Engineer: The target is kinesin light chain from Agaricus bisporus var. burnettii: MTSPAEGPPLRLLALDGGGIRGLSELLVLKEVMHQLMGVLSGLALVYSEQGQWKEAEALQMMVMEKRKRLLGDDHPHTLTSMGNLALTYWNLGQREEAEELEVMMEKRQQLSDDDYDC

The starting minibinder is: EVISILDIFFKDGELIGTITVEYDEDGDREIKTIKMKGPISSENFERMVKKHIKEAFDMARKKGKEIKSMNRDLYENPKENKMRLVTTVELEN

Analyst: All structures and binding effects here are predicted by computation, not measured in a laboratory.

Engineer: What does D73E do in the binder's fourth strand?

Analyst: It is expected to reduce affinity. Asp73 lies against the target's Pro9 and forms a salt bridge with its Arg11. Glutamate keeps the charge but is longer, which may spoil the fit. The mutant cannot be placed reliably on the target, so that explanation is tentative.

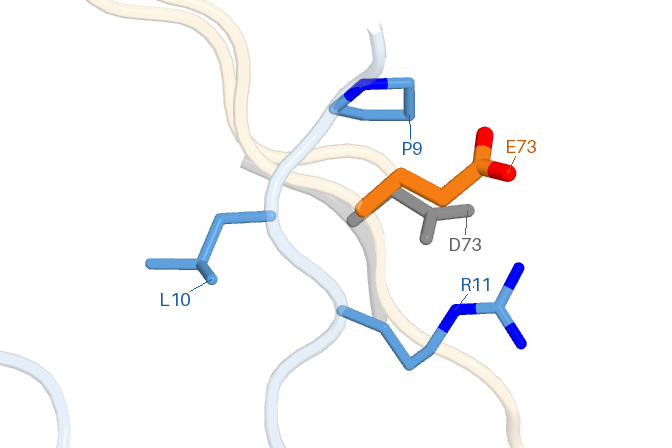
D73E overlaid on the earlier pose near target Pro9 and Arg11, with the old side chain gray, the new one orange and target residues blue. In every panel, a dashed line is a polar contact in that particular model; a bond that most other predictions lack is treated as absent in the text.

Engineer: And S42E, in the binder's first helix?

Analyst: That gives a predicted gain. Ser42 only grazes the target's Met62 and Glu65. Glu42 rests against Met62 and Lys66 and forms salt bridges with Lys66 and Arg69, so its reach and negative charge appear to suit this basic patch. This mutant becomes the running best.

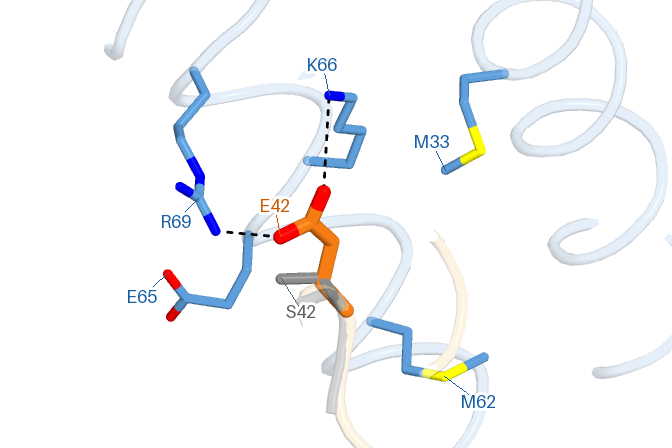
S42E with target Met62, Glu65, Lys66 and Arg69.

Engineer: What about I53V, further along that helix?

Analyst: The predicted loss is large. Ile53 nestles among the target's Val28, Leu29 and Val32, whereas valine, one carbon smaller, just brushes Val28. It probably leaves this hydrophobic patch underfilled.

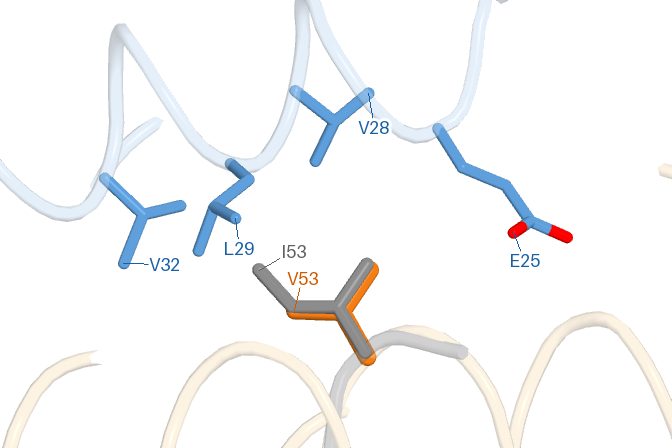
I53V with target Val28, Leu29 and Val32.

Engineer: And I53W at the same position?

Analyst: It is expected to hurt. Tryptophan meets the same target residues, and new contacts appear with the target's Leu43 and Tyr47. However, binder Val49 leaves target Leu29, and binder Arg61 loses its salt bridge to target Glu25. The bulky ring may unsettle the helix, so isoleucine stays.

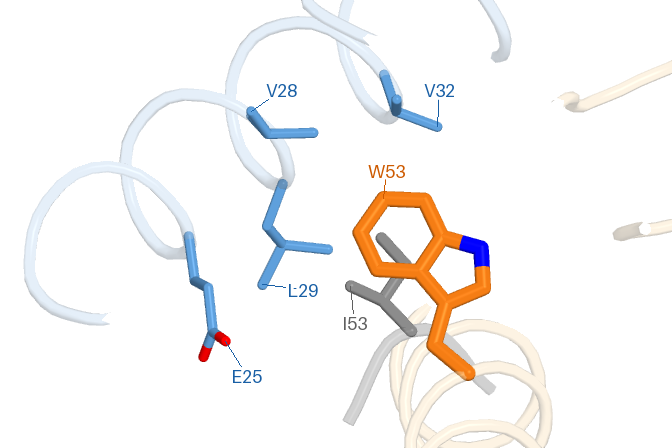
I53W with target Glu25, Val28, Leu29 and Val32.

Engineer: How does N71Q fare in the fourth strand?

Analyst: Predicted affinity is essentially unchanged. Both amides touch the target's Arg11 and hydrogen-bond to it, suggesting that either length serves. The running best keeps asparagine.

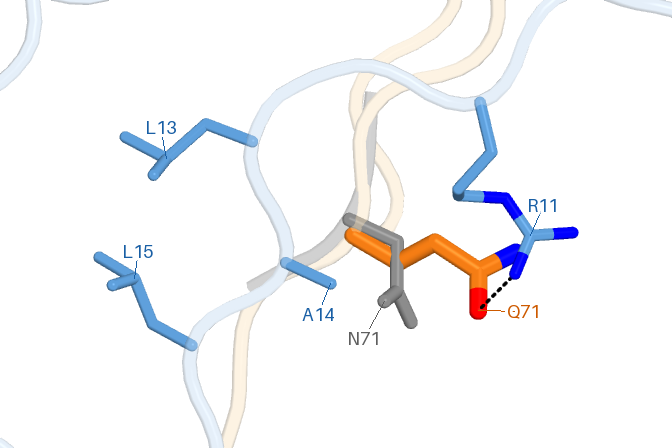
N71Q with target Arg11 and Leu13.

Engineer: What happens with E42V?

Analyst: There is a predicted loss. Valine still touches the target's Lys66 but gives up the Met62 contact and the salt bridges to Lys66 and Arg69. Like the original serine, it is short and uncharged, which probably explains why glutamate does better.

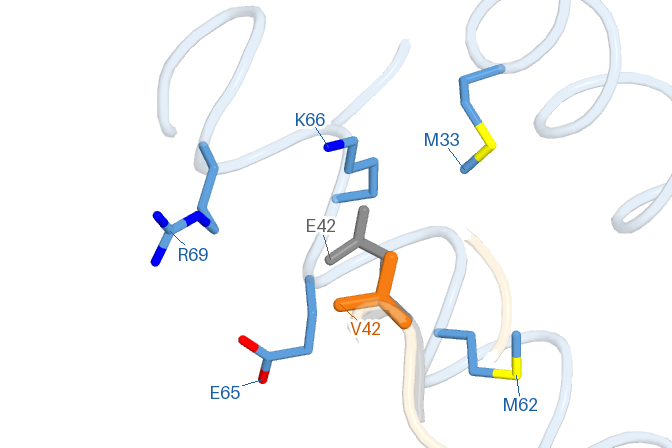
E42V with target Met62, Lys66 and Arg69.

Engineer: Take R61Y in the first helix together with I67D in the following loop.

Analyst: The pair is expected to reduce affinity sharply. Tyr61 loses arginine's salt bridge to the target's Glu25, and Asp67 trades hydrophobic contact with Ile20 for a salt bridge to Arg21. The binder also shifts, drawing its Phe45 away from the target's Met33 and Met37. The blame cannot be divided between these changes, and neither is kept.

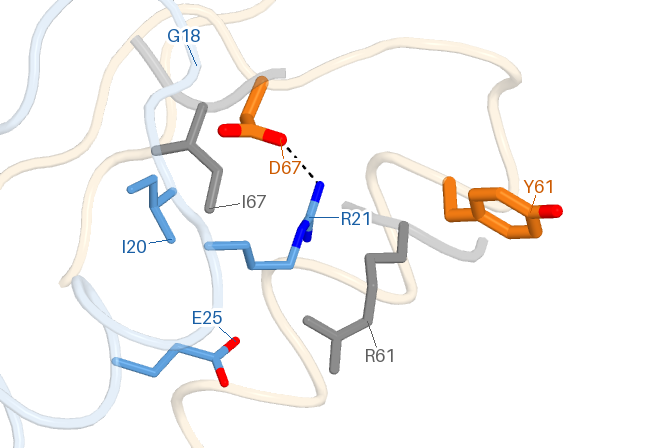
R61Y and I67D with target Ile20, Arg21 and Glu25.

Engineer: What does D73E do now that the binder carries Glu42?

Analyst: Again, it is expected to hurt. Glu73 finds no lasting contact to replace aspartate's hold on the target's Pro9 and Arg11. Charge alone seems insufficient here.

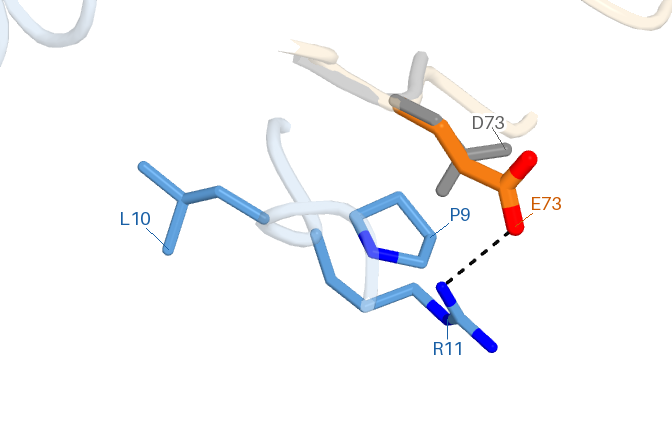
D73E with target Pro9, Leu10 and Arg11.

Engineer: And K68Y, early in that strand?

Analyst: The prediction is about level. Lys68 shares a backbone hydrogen bond with the target's Gly17, while Tyr68 has no consistent partner. That bond appears dispensable, but lysine is retained.

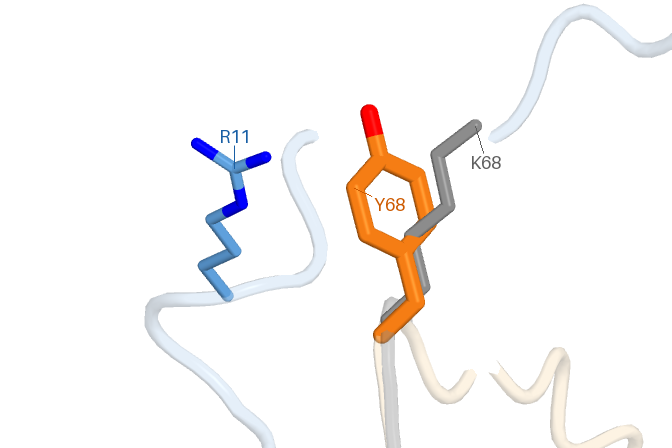
K68Y with target Arg11, the old binder overlaid on the new pose.

Engineer: What about Y75F, later in the strand?

Analyst: It brings a predicted loss. Tyr75 leans on the target's Ala5 and Pro9, and phenylalanine maintains neither contact. Binder Asn81 also loses a hydrogen bond to target Tyr47. Only a hydroxyl is removed, and the contacts do not reveal why it matters.

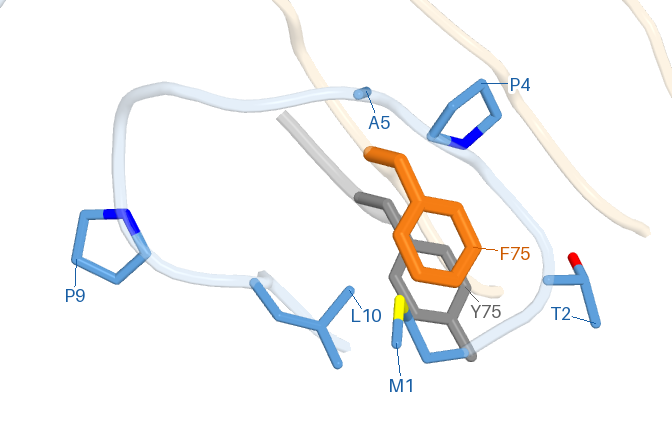
Y75F with target Pro4, Ala5 and Pro9.

Engineer: How about R61E on its own?

Analyst: Affinity is expected to fall. The salt bridge to the target's Glu25 disappears, and Glu61 settles on nothing else. Binder Asp58 is already close to Glu25, so replacing a positive charge with another acid plausibly adds repulsion. Arginine stays.

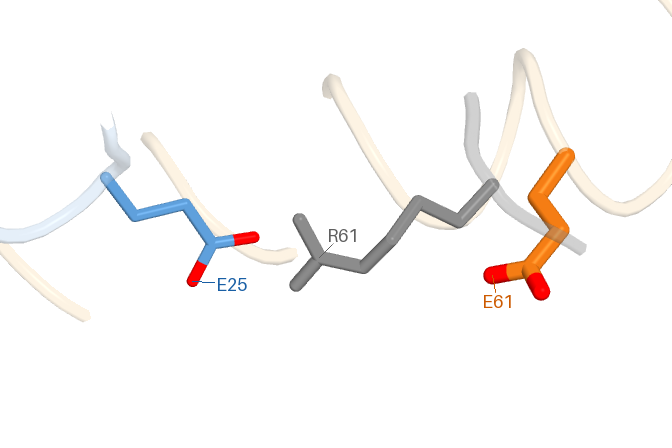
R61E with target Glu25.

Engineer: Consider D7N in the first strand with M70I in the fourth.

Analyst: Together they give a large predicted loss. In the running best, Asp7 hardly reaches the target's Met1, while Met70 pairs its backbone with the target's Leu15. The mutant has no dependable pose, so the contacts cannot explain the loss or assign it to either change.

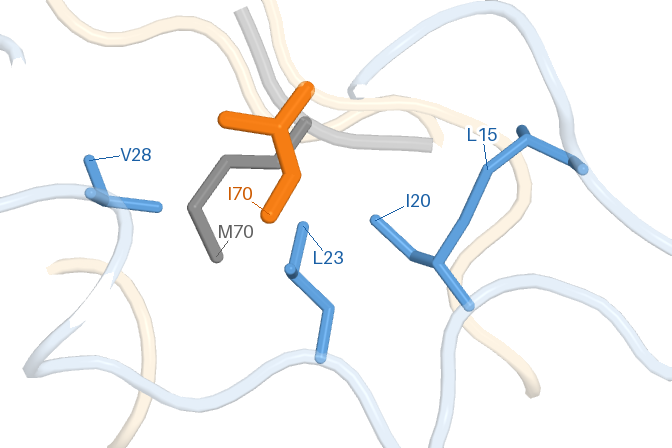
M70I with target Leu15, Ile20, Leu23 and Val28.

Engineer: What does E76I do in the fourth strand?

Analyst: It is expected to enhance affinity. Glu76 only skims the target's Pro4 and Val39, whereas isoleucine settles against Leu43. A nonpolar side chain probably suits that surface better. Elsewhere, binder Glu42 gains a backbone hydrogen bond to target Glu65, and binder Lys68 loses its bond to target Gly17. This is the new running best.

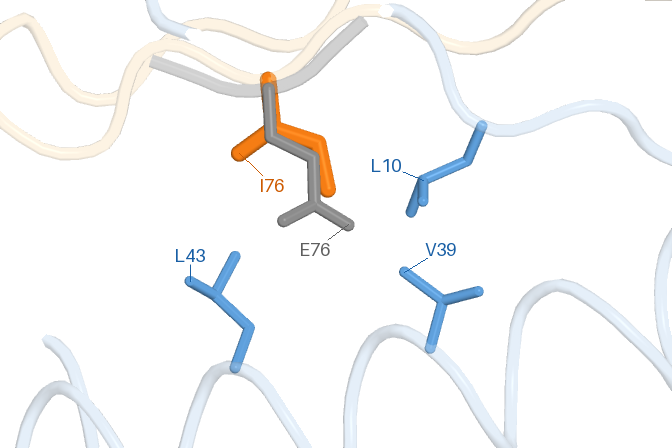
E76I with target Leu10, Val39 and Leu43.

Engineer: And R72V in that strand, with N81K in the fifth?

Analyst: The combination is expected to help. Val72 keeps arginine's contacts with the target's Leu12 and Val32, and extends both packing and backbone pairing to Leu13. Valine favors strands and suits nonpolar surroundings. Lys81 forms a salt bridge with the target's Glu55, which asparagine scarcely reached. Either change could be responsible, and both join the running best.

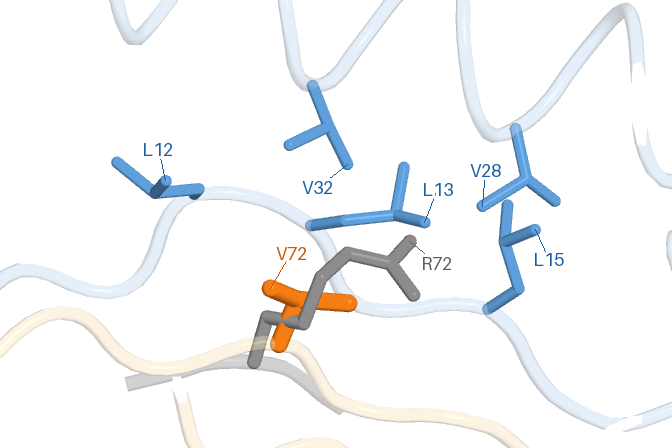
R72V with target Leu12, Leu13 and Val32.

Engineer: How does E46W fare in the first helix?

Analyst: The result is a predicted loss. Glu46 touches the target's Met33 and forms salt bridges with Lys66 and Arg69. Tryptophan spreads onto Leu36, Met37 and Leu40 and hydrogen-bonds to the Met62 backbone, but forfeits the salt bridges. Binder Ile40 also leaves the target's Ala58 and Met62. The added packing apparently fails to compensate.

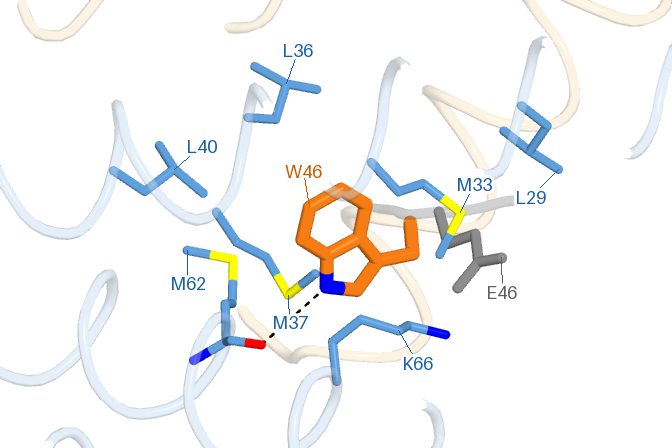
E46W with target Met33, Leu36, Met37, Leu40, Met62 and Lys66.

Engineer: And K50Y, a turn further on?

Analyst: No appreciable difference is predicted. Tyrosine keeps lysine's contact with the target's Leu29 and adds Glu25 and Leu26, while binder Glu46 loses its salt bridge to target Arg69. These effects may cancel, and the change is not kept.

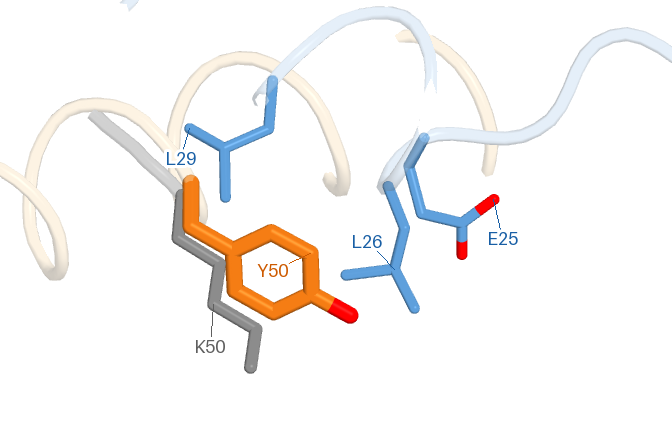
K50Y with target Glu25, Leu26 and Leu29.

Engineer: What about E46K?

Analyst: It is expected to reduce affinity. Lysine touches the target's Leu29 and Met33 but cannot form salt bridges with the positive Lys66 and Arg69. Tryptophan loses that pairing too, which suggests the negative charge is what matters. Glu46 remains.

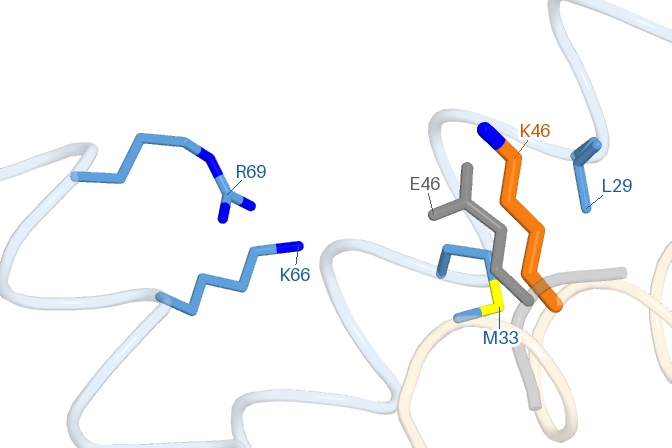
E46K with target Leu29, Met33, Lys66 and Arg69.

Engineer: Which design comes out best overall?

Analyst: The one carrying S42E, E76I, R72V and N81K, with a large predicted gain over the start and a confidently modelled interface. Its sequence is: EVISILDIFFKDGELIGTITVEYDEDGDREIKTIKMKGPISEENFERMVKKHIKEAFDMARKKGKEIKSMNVDLYINPKEKKMRLVTTVELEN

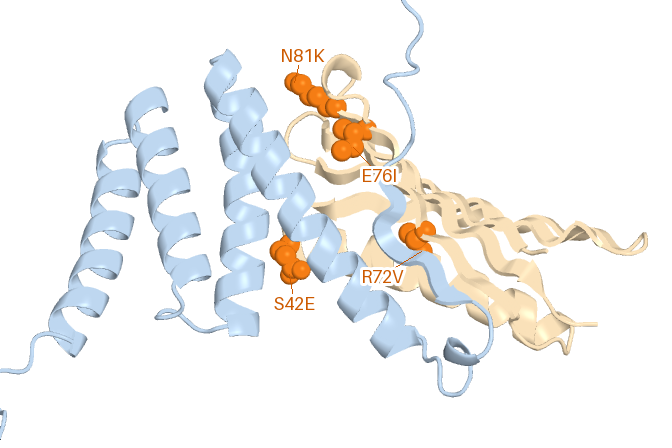
The final complex, with the target pale blue, the binder pale orange and side chains that differ from the start as orange spheres.

Engineer: So what does this target want from a binder?

Analyst: The predictions favor a hydrophobic helix face, with binder Phe45, Val49, Ile53 and Phe57 covering the target's helix around Val28 to Leu40. Size matters at position 53, where isoleucine beats both valine and tryptophan. Complementary charges flank that face: glutamates at binder positions 42 and 46 for the target's Lys66 and Arg69, and arginine at 61 for its Glu25.

They also favor a strand whose Met70, Val72 and Leu74 pair with the target's backbone between Leu10 and Leu15, with the short Asp73 against the target's Arg11 and Tyr75 against its Pro9. Isoleucine is preferred to glutamate at binder position 76, though its contact with target Leu43 does not persist in the final model. Val72 and Lys81 are supported only as a pair, while positions 50, 68 and 71 tolerate the alternatives tried.

The predictions argue against removing or reversing the paired charges, lengthening Asp73, dropping the hydroxyl of Tyr75, or adding bulk at the expense of existing interactions.